The target is a glycosyltransferase from Christiangramia, possibly just one domain of it: MTGKTAILIFANSSSEELKTKKIQRSALLFDHLNQKVLKIARSTGLPYFLFSEEEQKGSNFGERFTHAIASVFQKGYQNVISIGNDTPGLSKNHILRTATSLKNNGMVLGPSFDGGFYLMGMRKELFCKKQFLKLPWQTAQLTKCIRRLLGKKFENIVWLERLRDIDNESDLKHIVNTFQFVGDVLRTIILKITKSAQTFFSEMIQVQQLVFIRHFFNKGSPFQI

The starting binder is a 63-residue, three-helix minibinder: SDLVSKKELREMIRLATKKIIKEEGIKGVSDEKIEIIIDEFIKVSKENGVSNDETYEAAAFLQ

Computed backbone of the complex, before any changes:
């Protein structure tokens, strides 16, 4: 019998995200992403705990994240599903699949393209504070190191599909370019309905751009079509 | 599946539409035409398998 499962949302407020991401145009997007992850968590029916910059304790990411996980386990939960706010492709389904997988597996990882993860589900008996503090947080080697260091305790690590996080300027630029294509699609529709007969070429561009965006959200990377 | 209500989706698209109309310098766009634009954007999104949540996120970025 599996124990109780809780969601840990490890995420800064939108104002704090804007300080580090420096995408002023996207304030409403980050507000939406924060609200989306909260709505996703609520929709699962699982208990969830938000650890924003106000709740986080520690001098670096590893200390703050390890403290947050430990805090949720100290509340008596046997499983924790950790997620952030910076993975636009994260859905309710990822969390529900994780909760189900933890019934028979010690760990679930949702890998990101930068070598980290967007989701980590784990059982309490596999959480070791000292080992977690030694992990190479915020490096491309994180997921590989987790697999090597902690994989010996697990016969099965379940992997979800890879998704793109908004972690650095390159990732932000990629996301901005994708959403700029969406702007072109909407702009094309506006011009078609309000203006002249030049909409024919714009309609062809619009379809291609929307297909690109769909693949970005559903498959993690628009370039993996 | 979708976390965004139909009303929320339409309102976010409306805001993005009005912003683009202003940016393009287009004058005299009636409320009726704005609703048609919203309908068409939602239609194109659905025809291409894009969820309401995804459509909302894209429109929110345009703010």
């Amino acid at each position: 019998m599996t124990g109780k499962t809780a969601i840990l949302i490890f995420a800064n407020s939108s104002s704090e995200e804007l300080k580090t991401k420096k995408i002023q145009r996207s304030a409403l997007l980050f507000d939406h992403l924060n609200q989306k992850v909260l709505k996703i968590a609520r929709s699962t029916g699982l208990p969830y705990f938000l650890f924003s910059e106000e709740e986080q304790k520690g001098s670096n990411f590893g200390e703050r994240f390890t403290h947050a996980i430990a805090s949720v386990f100290q509340k008596g939960y046997q499983n924790v599903i950790s997620i952030g706010n910076d993975t636009p492709g994260l859905s309710k389904n990822h969390i529900l699949r994780t909760a189900t997988s933890l019934k028979n597996n010690g760990m679930v990882l949702g890998p990101s393209f930068d070598g980290g993860f967007y989701l980590m589900g784990m059982r309490k008996e596999l959480f070791c504070k000292k080992q977690f503090l030694k992990l190479p947080w915020q490096t491309a080697q994180l997921t590989k190191c987790i697999r090597r260091l902690l994989g010996k305790k697990f016969e099965n690590i379940v992997w979800l599909e890879r998704l793109r996080d908004i972690d650095n300027e390159s990732d932000l630029k990629h996301i901005v370019n994708t959403f700029q294509f969406v702007g072109d699609v909407l702009r094309t529709i506006i011009l078609k309905i309000t203006k002249s007969a030049q909409t024919f070429f714009s309609e062809m561009i619009q379809v291609q751009q929307l297909v690109f965006i769909r693949h970005f959200f559903n498959k993690g990377s628009p370039f993996q079509i | 599946s979708d976390l965004v209500s139909k009303k929320e989706l339409r309102e976010m698209i409306r805001l993005a539409t009005k912003k683009i109309i202003k940016e393009e310098g287009i004058k005299g766009v009636s409320d009726e035409k704005i609703e048609i634009i919203i309908d068409e954007f939602i239609k194109v999104s659905k025809e291409n398998g894009v969820s309401n949540d995804e459509t909302y996120e894209a429109a929110a970025f345009l703010q």

The site centres on a largely hydrophobic, helical stretch of the target, from V182 to T194. The binder meets it with I20 from helix 1, I37 and F41 from helix 2, and L62 from helix 3, while its E23 and E24 form salt bridges with target R187. All structures and binding effects here are a model's educated guesses, not measurements. Each step changes the binder and is compared with the baseline, the best design so far.

Problem: What do A16→S and I36→L do? A16 in helix 1 grazes target L186, and I36 in helix 2 rests against target I193.

Solution: Predicted binding is essentially unchanged. S16 still grazes L186, while L36 only brushes I193, suggesting that a snug fit there matters little. The starting design remains the baseline.

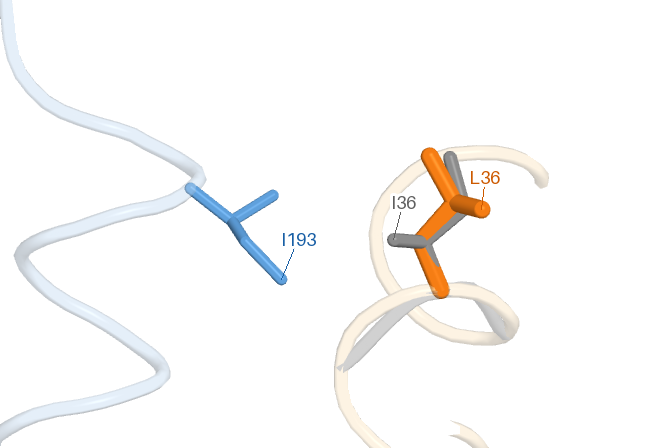
I36→L beside target I193, with the old side chain gray, the new one orange and target residues blue. Here and below, any dashes link polar atoms that lie close in one sampled model; only those that persist from model to model count as bonds in the text.

Problem: How does the binder fare with L3→S, F41→H, E57→L and L62→N? F41 lies against target V182, V185, L186 and I189, and L62 against V182, G183 and L186. L3 and E57 have no steady partner.

Solution: It is far less likely to bind, by the model, which cannot place it reliably. Putting polar groups at 41 and 62, against a greasy surface, is a plausible cause, though neither change is isolated.

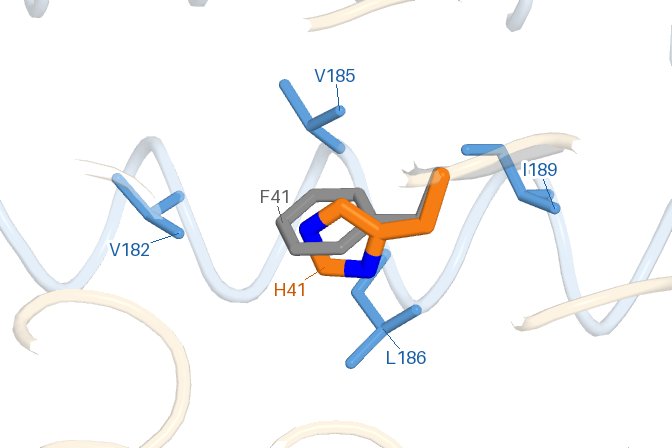
F41→H with target V182, V185, L186 and I189.

Problem: What about L3→F, D53→H, E54→Q and F61→S? In helix 3, E54 touches target F217 and F61 touches F179. L3 and D53 make no lasting contact.

Solution: The calculation has no real preference, so the baseline stays. Q54 and S61 keep the old partners, H53 meets target F113, and F3 brushes F113 and R162. Binder Y56 gains target E161 as L62 loses L186. Position 61 apparently can do without a ring.

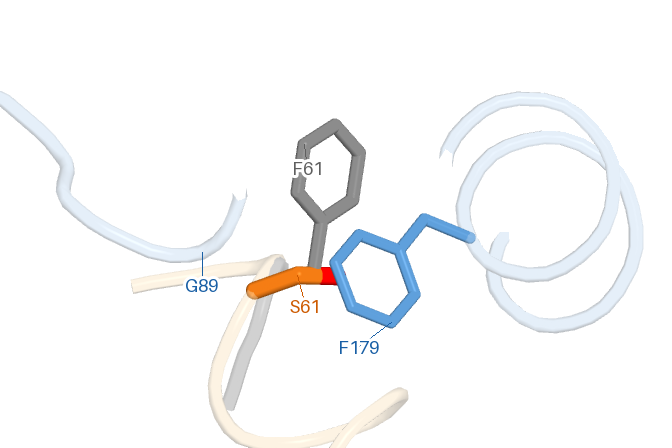
F61→S with target G89 and F179.

Problem: Next come E24→Y, I36→M, G49→W and V50→N. E24 leans on target R187 and pairs with its charge, and I36 contacts I193. In the loop after helix 2, G49 skims target N218 and V50 is free. What happens?

Solution: The variant underperforms in silico and has no dependable pose. Tyrosine cannot form the salt bridge, and replacing a flexible glycine may strain the loop. Either could contribute.

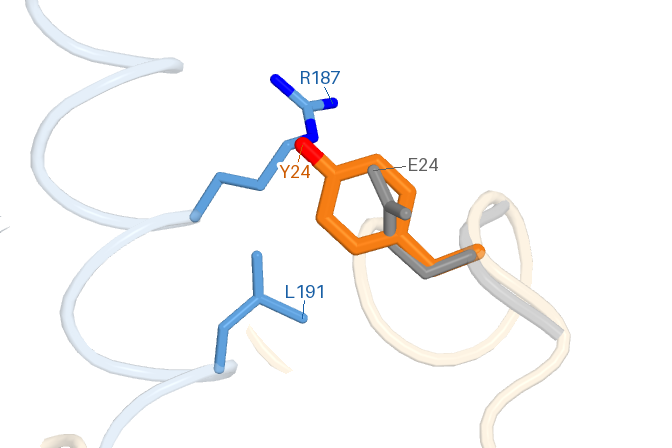
E24→Y with target R187 and L191.

Problem: Where do I20→D, E40→W, E57→N and F61→M lead? I20 sits against target L186, R187 and I190, E40 against I189, and F61 against F179. E57 has no regular partner.

Solution: Predicted binding is reduced, and the binder's placement becomes uncertain. Aspartate at 20 is one suspect: although R187 is nearby, it swaps a hydrophobic contact for a charge that is costly to bury.

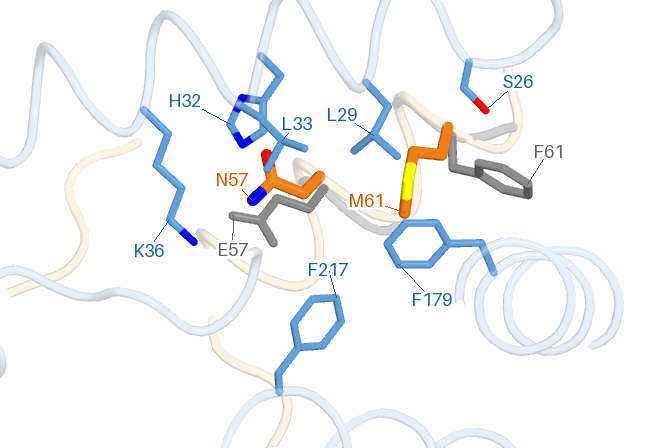
F61→M and E57→N, with target residues including L29, H32, K36, F179 and F217.

Problem: What is the effect of E24→W, I37→F, Y56→Q and L62→Y? E24 pairs with target R187, I37 nestles against I190 and I193, and L62 covers V182, G183 and L186. Y56 is not steadily engaged.

Solution: The set is strongly disfavored by the calculation, and no trustworthy pose emerges. Bulky rings may crowd places that aliphatic side chains had filled, and a salt bridge is removed as well.

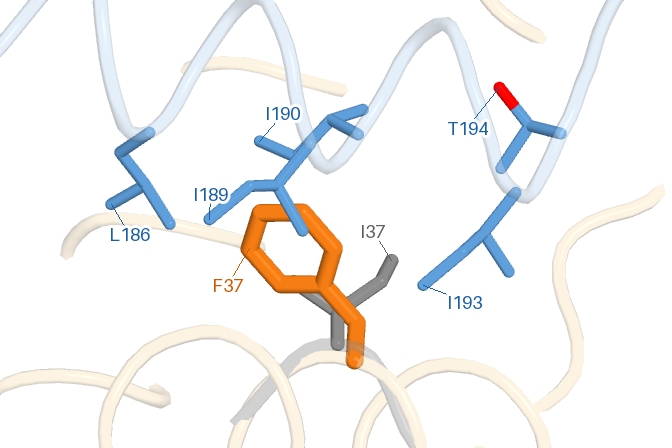
I37→F with target L186, I189, I190, I193 and T194.

Problem: How do I21→V, K33→G, A60→L and Q63→S play out? I21 just reaches target I190, K33 just reaches I193, and A60 and Q63 hold nothing steadily.

Solution: The variant performs about as well in silico, and is not kept. V21 still skims I190, G33 loses touch, and L60 brushes target L28 and H32. The pose shifts, separating binder V29 from target T194 and L62 from L186. These peripheral exchanges seem to matter little overall.

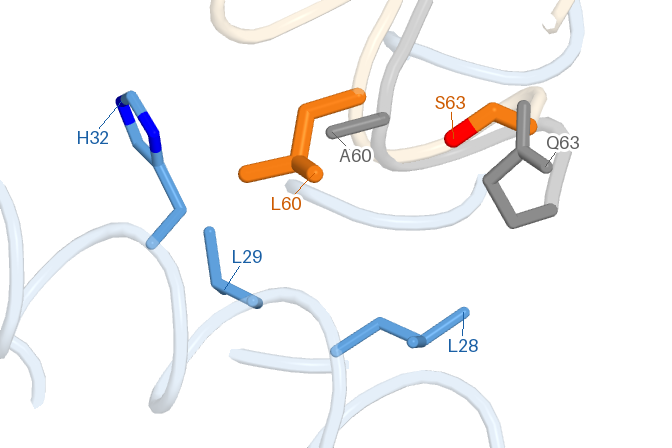
A60→L and Q63→S near target L28, L29 and H32.

Problem: Both I20 and I37 touch target I190, with I20 also on L186 and R187, and I37 on I193. What follows from I20→W and I37→M?

Solution: The binder is less likely to bind, by the model, and its position is unresolved. Both replacements are hydrophobic, so shape is the likelier issue. Tryptophan may be too large, but this step cannot separate the two changes.

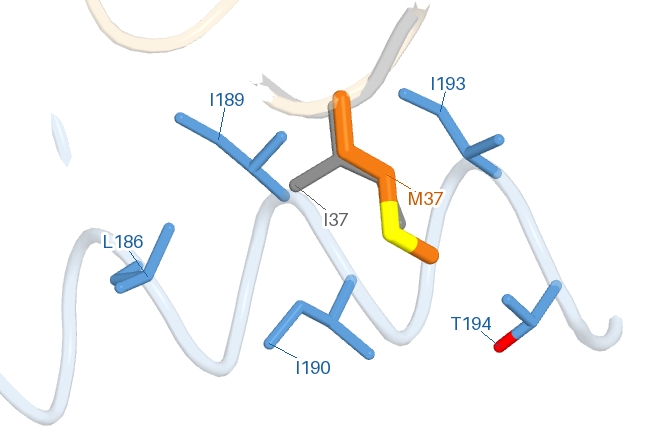
I37→M with target L186, I189, I190, I193 and T194.

Problem: What comes of L3→N, I21→L, K27→T and Q63→V? Of the old residues, only I21 touches the target, lightly, at I190.

Solution: Predicted binding holds level, and the baseline stands. L21 settles against I190, V63 meets target S91, and N3 grazes F113. Binder Y56 hydrogen-bonds to target E161, but binder E8 also approaches that acid, and the repulsion may offset the gains.

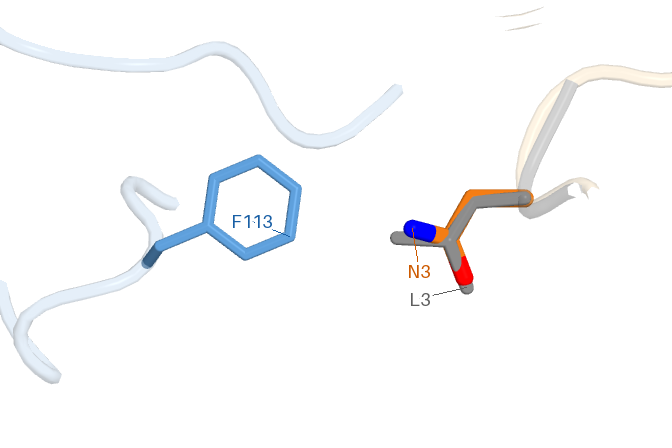
L3→N beside target F113.

Problem: Consider L3→R, E8→Q, I36→F and F41→Q. L3 and E8 lack steady contacts, I36 rests on target I193, and F41 spans V182, V185, L186 and I189. How does the model respond?

Solution: Predicted binding drops sharply, with no convincing placement. This is the second large loss to include a polar residue at 41, consistent with that patch needing a hydrophobic partner.

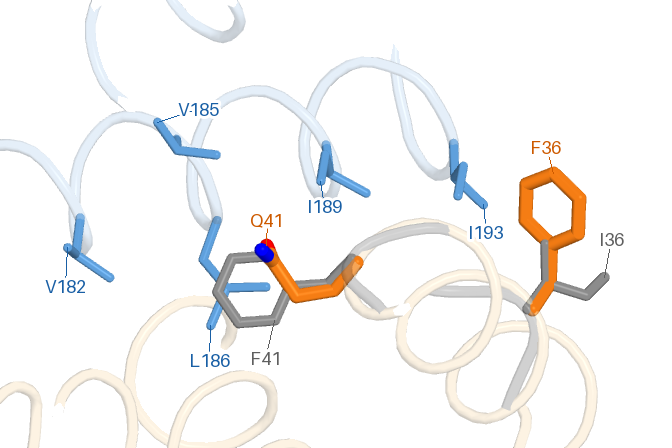
F41→Q and I36→F with target V182, V185, L186, I189 and I193.

Problem: And E8→D, I37→R, Y56→N and L62→H? I37 contacts target I190 and I193, and L62 contacts V182, G183 and L186. E8 and Y56 have no fixed partners.

Solution: This variant underperforms badly in silico and cannot be docked with confidence. Arginine brings a charge between target isoleucines, and histidine brings a polar ring to another nonpolar spot. Both probably fit poorly.

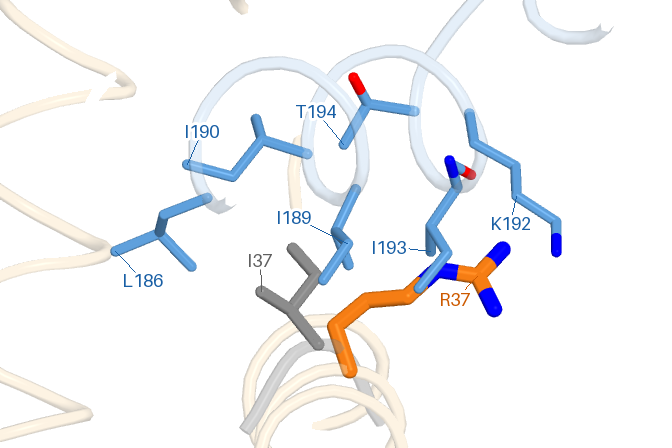
I37→R with nearby target residues, including I190, K192 and I193.

Problem: What if I37→M is combined with V44→Y, Y56→N and Q63→V? I37 lies on target I190 and I193, V44 in helix 2 touches L210, and the others are unengaged.

Solution: The design is about as likely to bind, by the model, so nothing is carried forward. M37 keeps both partners, and Y44 adds target V185. In a shifted pose, binder I21 gains I190 and F61 gains H32, while V29 loses T194 and L62 loses L186. Methionine can evidently fit at 37, which points toward I20→W as the trouble in their earlier pairing.

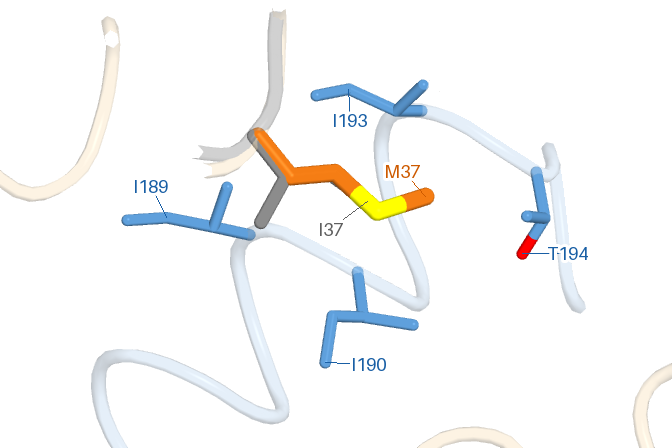
I37→M with target I189, I190, I193 and T194.

Problem: Neither V50, in the loop before helix 3, nor E57, within that helix, has a steady target contact. What do V50→Y and E57→M do?

Solution: Predicted binding is greatly improved, and this becomes the baseline. Y50 meets target T178, while M57 reaches P88, R164, I166 and I175. The pose shifts: binder M12 gains target G89, I37 gains I189, and E54 trades F217 for H174. V44 leaves L210, and E24 no longer lies against R187.

A flexible, uncharged methionine plausibly suits this mostly nonpolar pocket better than glutamate does. Still, the two changes share the credit. Leucine and asparagine at 57 appeared only alongside other disruptive-looking changes, so they make poor comparisons.

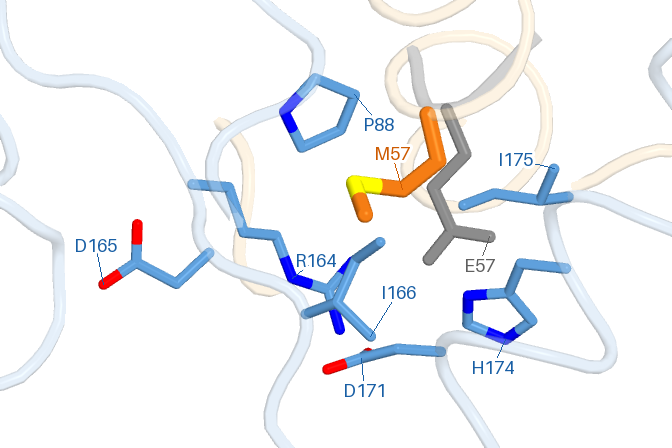
E57→M among target residues including P88, R164, I166 and I175.

Problem: On this baseline, what do I20→W, Y56→D, F61→H and Q63→M bring? I20 still touches target L186, R187 and I190. Y56 and Q63 now rest on target R164 and G89, respectively, and hydrogen-bond to their backbones. F61 sits among L29, H32, L33, P88, I175 and F179, with a backbone hydrogen bond to K36.

Solution: The calculation heavily disfavors them and finds no reliable pose. Tryptophan at 20 is again suspect, but shortening Y56 and making 61 more polar could also undo the seating of helix 3.

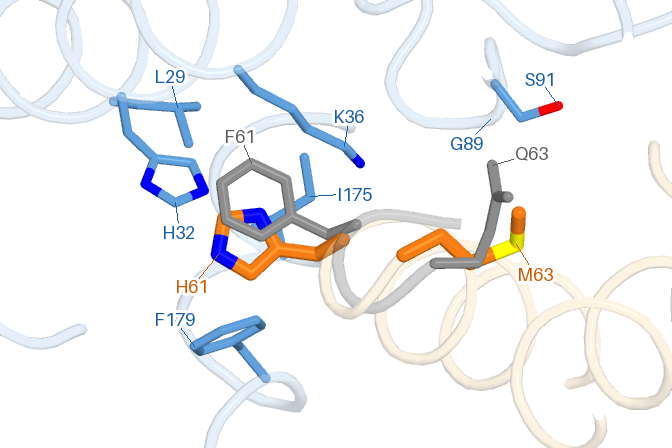
F61→H and Q63→M, with target residues including H32, K36, G89, I175 and F179.

Problem: How about I36→E, S45→N, F61→L and Q63→V? I36 now only skims target I193, and S45 is free. F61 occupies the pocket around target P88, I175 and F179, and Q63 hydrogen-bonds to the G89 backbone.

Solution: The variant outperforms the baseline in silico and replaces it. E36 lies against I193, presumably using its carbon stem, and N45 stays free. L61 keeps P88, I175, F179 and the backbone bond to K36, but gives up L29, H32 and L33. V63 merely brushes K36, G89 and S91.

Elsewhere, binder E24 settles back against target R187, and E54 gains a backbone hydrogen bond with H174. A smaller residue at 61 may let the helix sit better, though the contacts single out no cause.

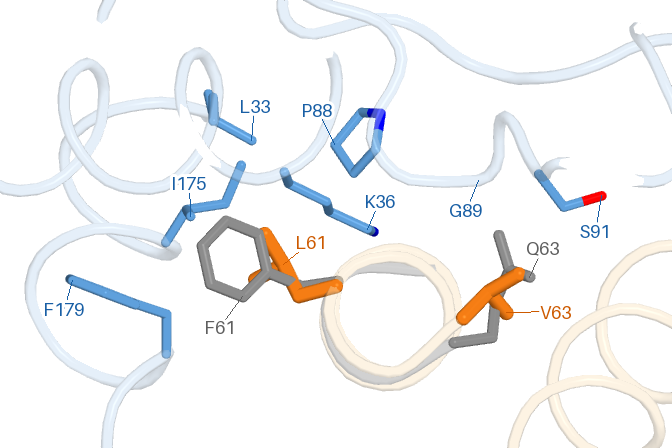
F61→L and Q63→V, with target residues including K36, P88, G89, I175 and F179.

Problem: Binder L3 now rests on target F113, and I20 on L186, R187 and I190. What results from L3→Y and I20→V?

Solution: Predicted binding is much reduced. V20 keeps R187 and I190 but loses L186, and Y3 only grazes F113 and R164. Binder E54 also loses its backbone bond with target H174 and its salt bridge with K219. Small losses of fit may spread across the interface, though neither change can be blamed alone.

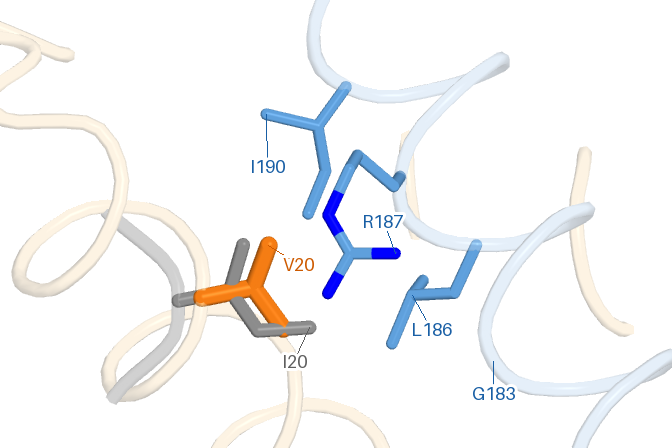
I20→V with target G183, L186, R187 and I190.

The best design carries I36→E, S45→N, V50→Y, E57→M, F61→L and Q63→V. It has a confidently predicted interface and far outperforms the start in silico: SDLVSKKELREMIRLATKKIIKEEGIKGVSDEKIEEIIDEFIKVNKENGYSNDETYMAAALLV

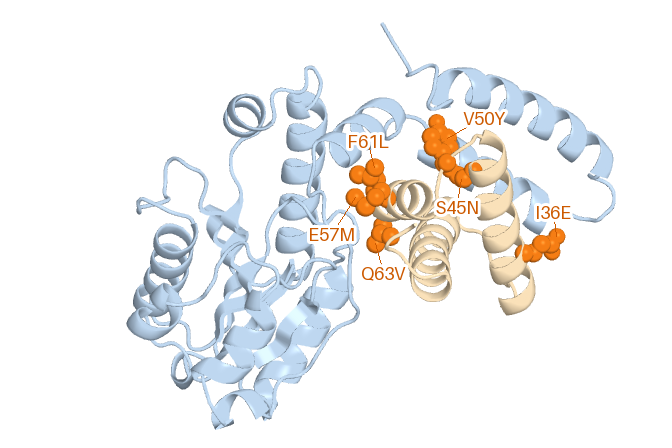
The final complex, with the target pale blue, the binder pale orange and side chains that differ from the start as orange spheres.

The predictions favor a hydrophobic core against the target's V182 to I193 stretch: isoleucine at binder position 20, isoleucine or methionine at 37, phenylalanine at 41 and leucine at 62. They also favor extending that surface, with M57 and L61 around target P88 and I175, and Y50, which ends up against H174, F217 and K219. At the rim, the preferred design pairs binder E23 and E24 with target R187, E8 with R162, and E54 with K219, while Y56 hydrogen-bonds to the R164 backbone.

Positions 36 and 63 appear more forgiving. The changes to avoid, all seen only in combinations, are polar or charged residues in the core, larger or smaller residues at 20, and aromatic rings in place of E24, I37 or L62.